User: How can a small protein grip a surface where greasy side chains sit among charges and backbone groups that water already satisfies? My target is a CSS-motif domain-containing protein from Enterobacteriaceae, possibly just one domain of it.

Target: MLVRSESLLVQTESVKTAAKSHVNIGDSPCTNENILHLRVVVWPYPLIKDVGYIIKGELACSALWGSLRPTLSLEHFDKKWPSREGVWLFGIKLMDDISVNGYISEGIMVTLSPFVFRRFETDMYSKNFSAVVGNSKHDRHYSI

Starting 64-residue minibinder: DRSAFEIKQEMSADERKELAREGLRVLPNSNRDDTAEIERRLDEAVEAFSERHGIDLPPDLFRR

The two are predicted to dock like this:
């Protein structure tokens, strides 16, 4: 029997918790050491591309990007889906020709793998959400 | 060059978890060491892991 990967929701929450638990009170979260920690803790989770810290509503650093100057705006996205502890943003335009899907909670941004399939059948992907994403299903940047 | 993400997709779940555990063992509980020393230790941990498991991982895997 093949061992299945943990669900997207479990992987997302696990990475967020690991990233949050390492940040020291009173320190800037975007130290070189904290960024190396992010690179290690993201590793177990094949459905997760990146994890980073949010400062003043913008992505300030991440495992993939390192420290970002200037920080990256998260204001331009295709779809927002609120959850109990955070928000899912789909189609976030980080840079020219770079779009990602992510989860933002408690100052952490978790970025999904581009290989995530849209066939994740969870409560967050209701029929209404599927209808809203319908025109982009043929041209999706990510499977969710 | 294979990206860290591509390599990650080619490993088993147990291998990924064990590699991350080795990386966490290298990371200090406080930021007392400079970044270059931490990076060297991470690269050494990846090399040791690669030799132990007979797989070909680039040593700078955690720095990608």
């Amino acid at each position: 029997m093949l061992v299945r990967s943990e669900s997207l929701l479990v992987q997302t929450e696990s990475v967020k918790t690991a990233a949050k638990s390492h940040v020291n009170i009173g320190d800037s979260p975007c130290t070189n050491e904290n960024i190396l920690h992010l690179r290690v803790v993201v590793w177990p989770y094949p459905l997760i591309k990146d994890v980073g810290y949010i400062i003043k509503g913008e992505l300030a650093c991440s495992a993939l990007w390192g420290s970002l100057r200037p920080t990256l705006s998260l204001e331009h996205f295709d779809k927002k889906w609120p959850s109990r502890e955070g928000v899912w943003l789909f189609g976030i335009k980080l840079m020219d020709d770079i779009s990602v899907n992510g989860y933002i909670s408690e100052g952490i941004m978790v970025t999904l793998s581009p290989f995530v399939f849209r066939r994740f059948e969870t409560d967050m992907y209701s029929k209404n959400f599927s209808a809203v994403v319908g025109n982009s299903k043929h041209d999706r940047h990510y499977s969710i | 060059d294979r990206s860290a993400f591509e390599i990650k997709q080619e490993m088993s779940a147990d291998e990924r978890k064990e590699l991350a555990r080795e990386g966490l063992r290298v990371l200090p509980n406080s930021n007392r060491d400079d970044t270059a020393e931490i990076e060297r230790r991470l690269d050494e941990a990846v090399e040791a892991f690669s030799e132990r498991h007979g797989i070909d991982l680039p040593p700078d895997l955690f720095r990608r």

Expert: It has to cover the greasy parts and replace the hydrogen bonds of any water it displaces. Every structure and binding outcome here is computed rather than measured.

User: The first round changes the binder's A to V at position 4, L to A at 19 and L to Q at 24. Where does it stand against the start?

Expert: Behind, by prediction. Neither design has a reliable modelled placement on the target, so contacts cannot say why.

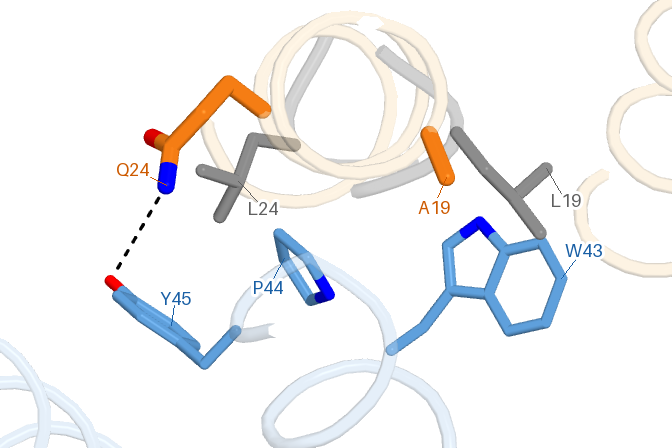
L to Q at 24 and L to A at 19 near target W43, P44 and Y45, with old side chains gray, new ones orange and target residues blue. Each close-up shows one of several predicted models, with close polar atoms joined by dashes; only those that persist from model to model count as bonds in the text.

User: Is K to H at position 8 favourable or unfavourable?

Expert: Predicted unfavourable. This helix 1 mutation leaves the placement uncertain, and the start stays.

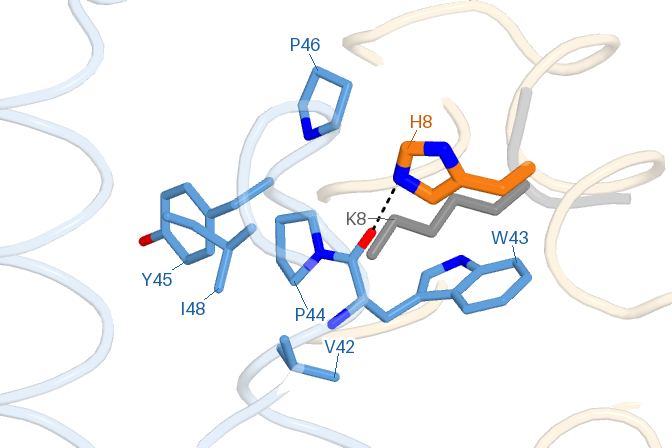
K to H at 8, with target V42, W43 and Y45.

User: Do F to W at position 5, K to R at 17 and E to D at 22 gain or lose affinity?

Expert: They gain predicted affinity, and all carry forward. The binder now docks, with W5 in helix 1 against target K49 and S113. In helix 2, R17 grazes target R4 and P44, while D22 has no lasting contact. The larger ring may supply an anchor, though its effect is not isolated.

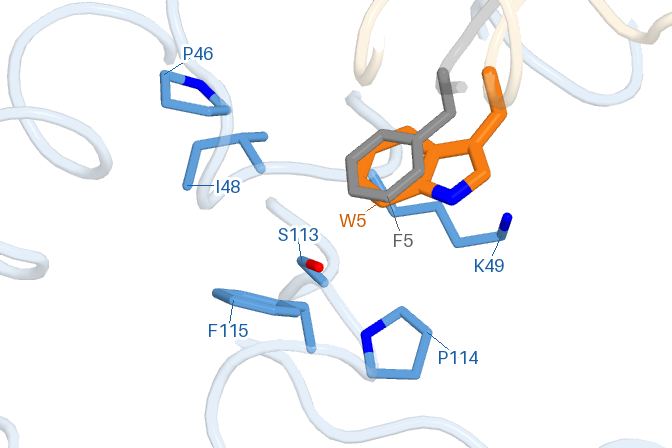
F to W at 5, with target K49 and S113.

User: Tighter or looser after D to P at position 14, G to N at 23 and S to E at 30?

Expert: Much looser, as modelled. The old residues only brush target M1, V40 and E33, respectively, which does little to explain why the variant has no dependable fit.

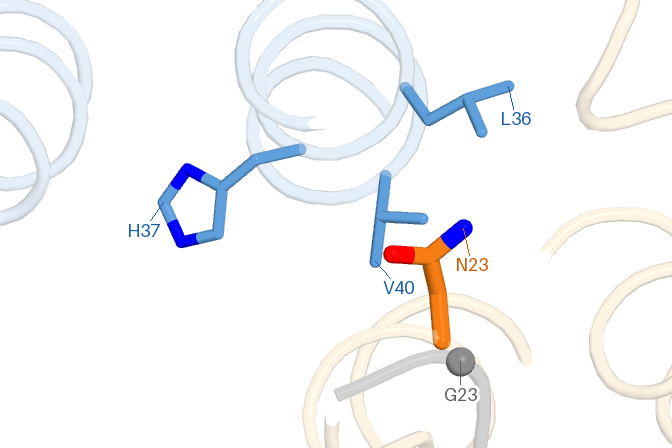
G to N at 23, with target L36, H37 and V40.

User: Where does A to S at position 20 stand against the best design so far?

Expert: Far ahead in predicted binding, and it is kept. Like alanine, this helix 2 serine rests on target P44, but its hydroxyl adds a hydrogen bond to the target's V40 backbone. Binder T35 also gains one to target E33. Both plausibly help.

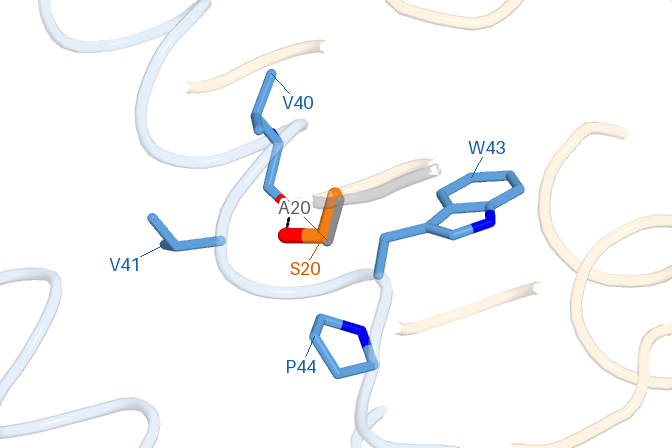
A to S at 20, with target V40 and P44.

User: Are W to F at position 5, R to K at 16 and R to E at 17 favourable?

Expert: Strongly unfavourable, by prediction, with no clear docking. Binder W5 normally meets target I48, K49 and S113. Binder R16 lies across target W43, P44 and P46 and hydrogen-bonds to the P44 backbone, while its neighbour R17 hardly engages. Smaller side chains at 5 and 16 may cover too little.

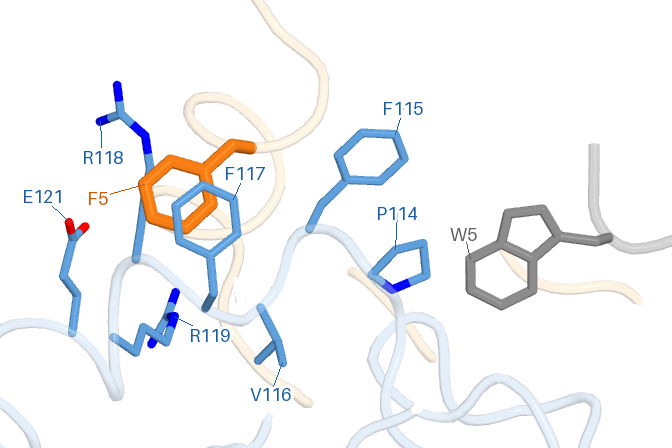
W to F at 5, with target P114, F115 and R118.

User: Is affinity gained or lost with W to E at position 5, R to F at 16 and S to D at 20?

Expert: A large loss is expected, and the placement becomes uncertain. Binder R16 and S20 can donate hydrogen bonds to the target backbone, whereas the new side chains cannot. Glutamate also puts a charge where a ring packs. Any of these could contribute.

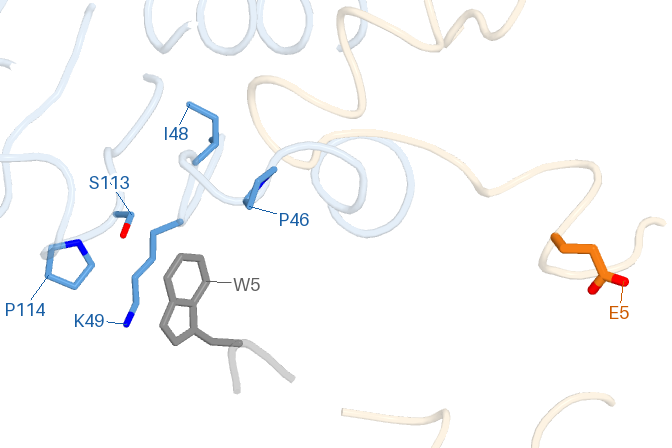
W to E at 5, with target I48, K49 and S113.

User: Tighter or looser after A to G at position 4, G to D at 23 and L to F at 27?

Expert: Far looser in the prediction, with no settled fit. Beforehand, binder A4 touches target W43, G23 skims target V40, and L27 covers target H37 and V40. Glycine may weaken helix 1, and the bulkier pair may crowd V40.

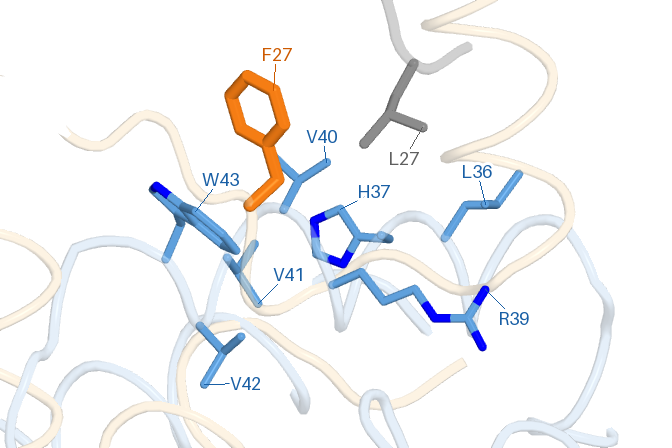
L to F at 27, with target H37 and V40.

User: Where do A to I at position 4, P to L at 28 and F to L at 62 leave the design?

Expert: Far behind in computed binding, and not reliably placed. Binder P28 only grazes target H22, but A4 meets target W43, and F62, in a loop, covers target R39, V40 and W43. Reshaping the packing around W43 is a plausible cause.

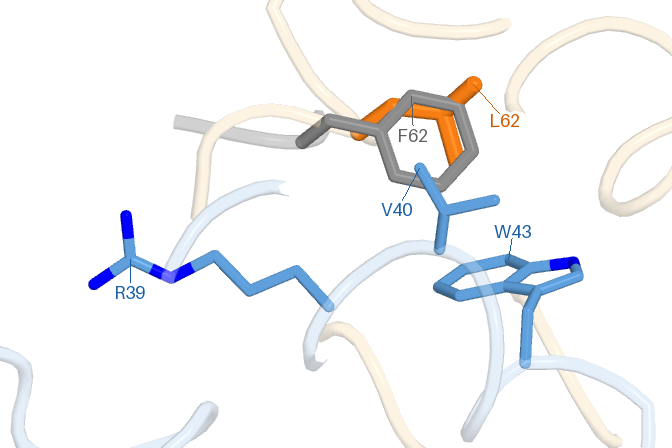
F to L at 62, with target R39, V40 and W43.

User: Favourable or unfavourable: Q to K at position 9, L to F at 19 and F to Y at 62?

Expert: Predicted to be very unfavourable, with docking unresolved. In the best design so far, Q9 hydrogen-bonds to the target's P46 backbone, while L19 and F62 both press on target W43. Larger side chains may not fit there.

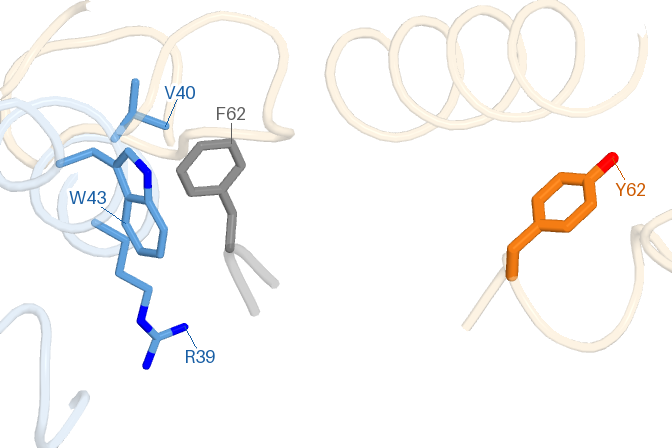
F to Y at 62, with target R39, V40 and W43.

User: Do K to W at position 8, Q to E at 9 and S to A at 20 gain or lose affinity?

Expert: They lose a great deal of predicted affinity and leave no trustworthy placement. All three old side chains hydrogen-bond to the target backbone. Binder K8 reaches it at V42, Y45 and I48 while lying against W43 and Y45. Its ammonium group can serve several carbonyls at once, which tryptophan cannot, though the blame may be shared.

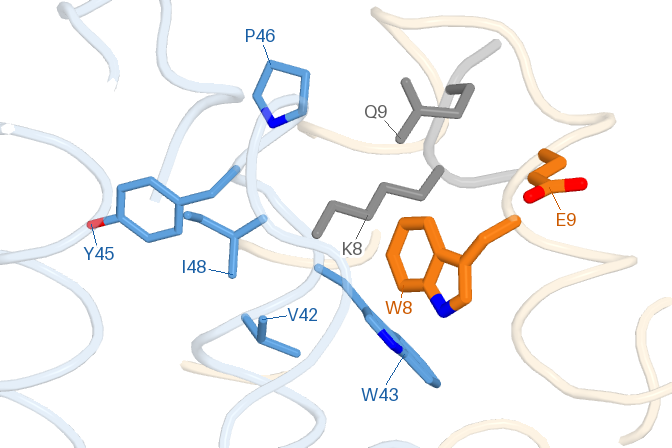
K to W at 8 and Q to E at 9, with target V42, Y45, P46 and I48.

User: Tighter or looser after S to A at position 20, P to R at 28 and E to R at 47?

Expert: Tighter, as modelled, and all carry forward. Binder A20 keeps its contact with target P44 but gives up the V40 hydrogen bond. Binder T35 loses its bond to target E33, and W5 leaves target I48. Neither new arginine holds the target steadily, but binder R32 gains a salt bridge to target E33 and hydrogen bonds to target N34 and the H22 backbone. Removing proline may let the R32 loop settle, outweighing the losses.

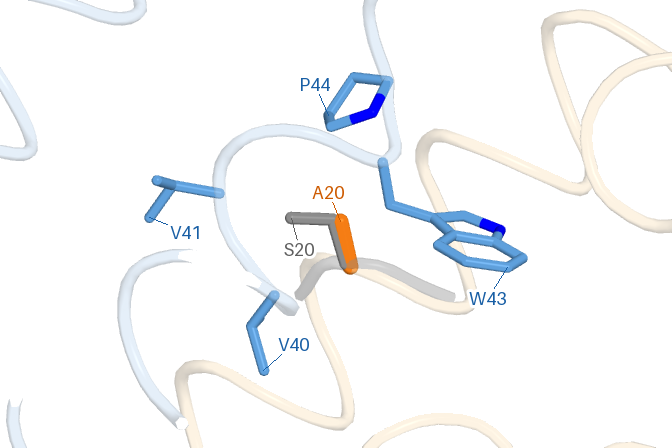
S to A at 20, with target V40 and P44.

User: Where does the variant with Q to F at position 9, L to Y at 61 and R to A at 64 stand?

Expert: Far behind, by prediction, without a definite fit. Binder Q9 now only skims target P46 and F115, and R64 is similarly peripheral. Binder L61 sits against target W43, so crowding by tyrosine is one possibility.

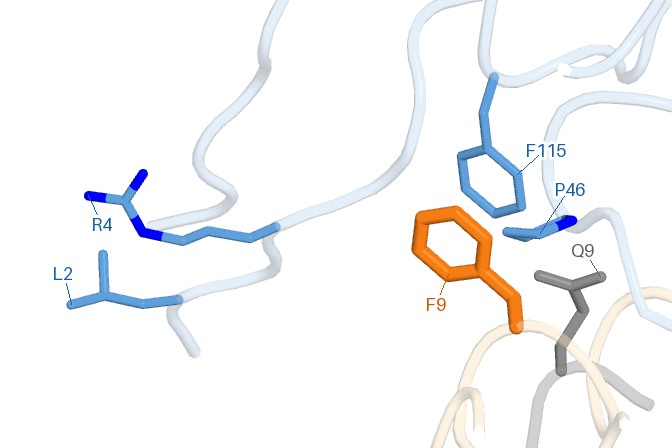
Q to F at 9, with target P46 and F115.

User: Is I to Y at position 38 favourable?

Expert: It is computed to be highly unfavourable. Both residues pack from helix 3 against target E33 and L36, and tyrosine adds a hydrogen bond to the E33 backbone. Target N32 gains a bond from binder E39 but loses contact with binder T35. These contacts do not explain so large a drop, although the ring may fit awkwardly.

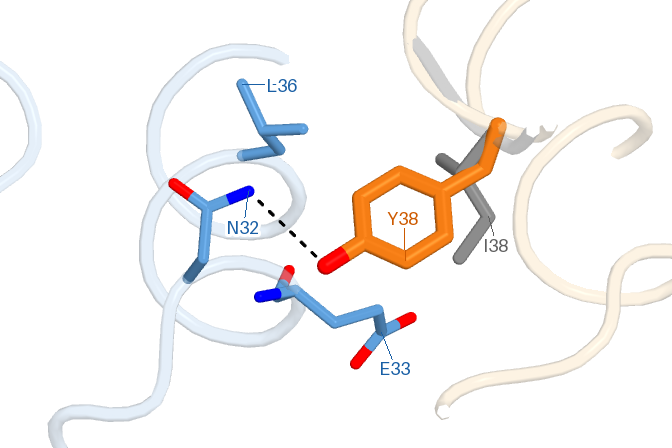
I to Y at 38, with target N32, E33 and L36.

User: Is affinity gained or lost with W to Y at position 5, T to D at 35 and I to V at 38?

Expert: A heavy loss is predicted, despite new contacts including a hydrogen bond from binder Y5 to target S113. Binder D35 still meets target N32, but the shorter V38 leaves target E33 and scarcely reaches L36. Binder R32 also loses its bond to target H22. A weaker hold on this patch may be responsible.

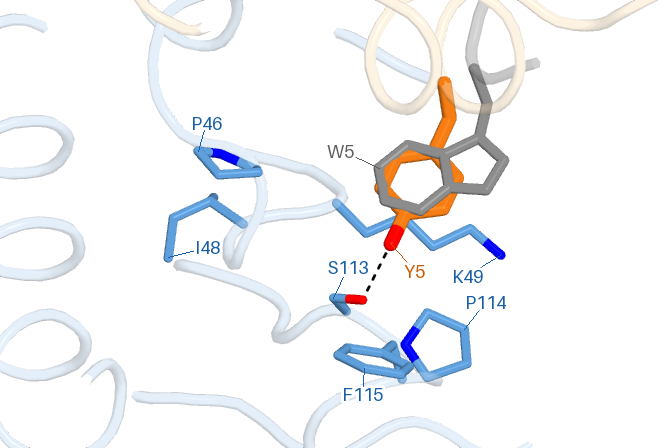
W to Y at 5, with target K49, S113 and P114.

User: Tighter or looser after W to Y at position 5 and R to S at both 21 and 25?

Expert: Neither, really, in the prediction, so the mutations are not kept. Binder Y5 stays on target K49, trades F115 for P114 and hydrogen-bonds to S113. Binder positions 21 and 25 make no stable contact either way. Tyrosine looks tolerable, which points to positions 35 and 38 in the previous round.

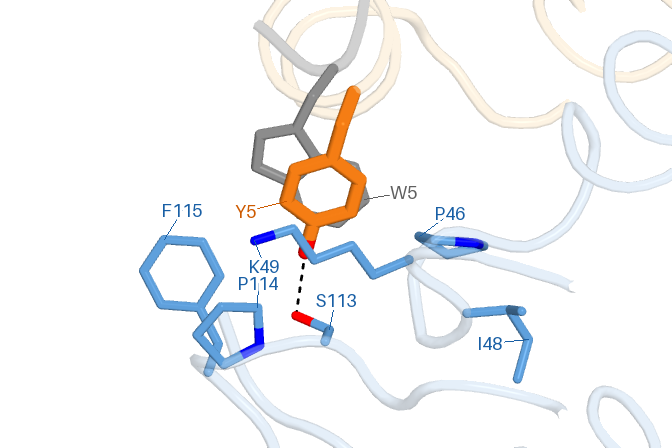
W to Y at 5, with target K49, S113, P114 and F115.

User: Where does R to H at position 32 stand?

Expert: Far behind in predicted binding. Histidine touches and hydrogen-bonds to target E33, but the salt bridge and the bonds to target H22 and N34 disappear. It probably lacks the necessary reach and charge.

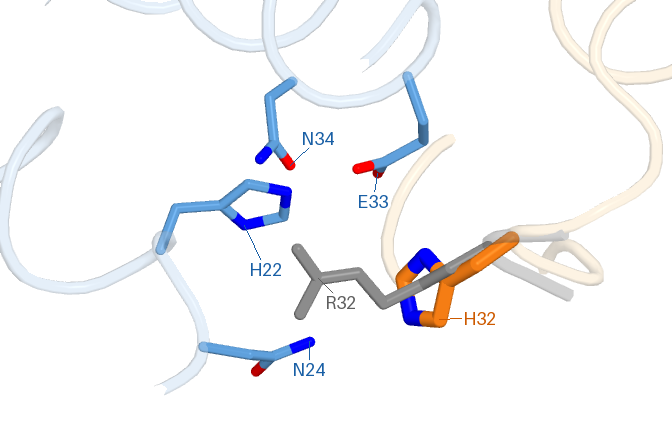
R to H at 32, with target H22, E33 and N34.

User: Which design is best overall?

Expert: The one from round twelve, with a confidently modelled interface and far better predicted binding than the start. Its new residues are W5, R17, D22, R28 and R47.

Final sequence: DRSAWEIKQEMSADERRELARDGLRVLRNSNRDDTAEIERRLDEAVRAFSERHGIDLPPDLFRR

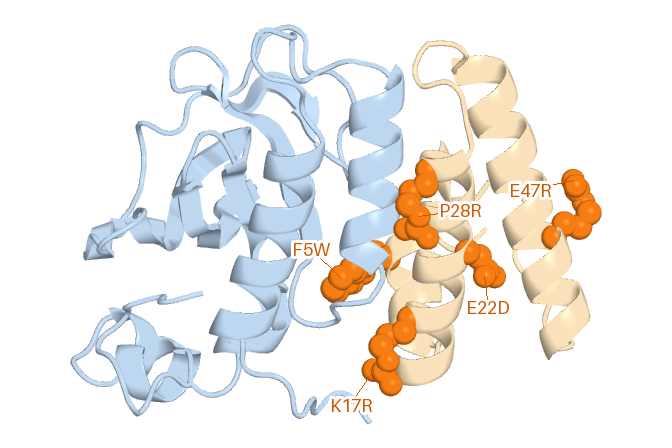
The final complex, with the target pale blue, the binder pale orange and side chains that differ from the start as orange spheres.

User: What does this target want from a binder?

Expert: The predictions favour snug, largely nonpolar packing around target W43, supplied by binder A4, M11, L19, L61 and F62 and the long side chains of K8 and R16. Binder L24 and L27 extend this over target V40, and binder I38 and L42 cover target L36.

They also favour tryptophan, or perhaps tyrosine, at binder position 5 and a small residue at 20, where serine helps in one setting but is dispensable in another. Long, positive hydrogen-bond donors suit the polar spots: K8 for the target's backbone carbonyls, and R32 for the patch around target E33.

The predictions argue most directly against tyrosine at 38 and histidine at 8 or 32. Resizing the residues around target W43 also looks risky, though that evidence comes only from combined mutations.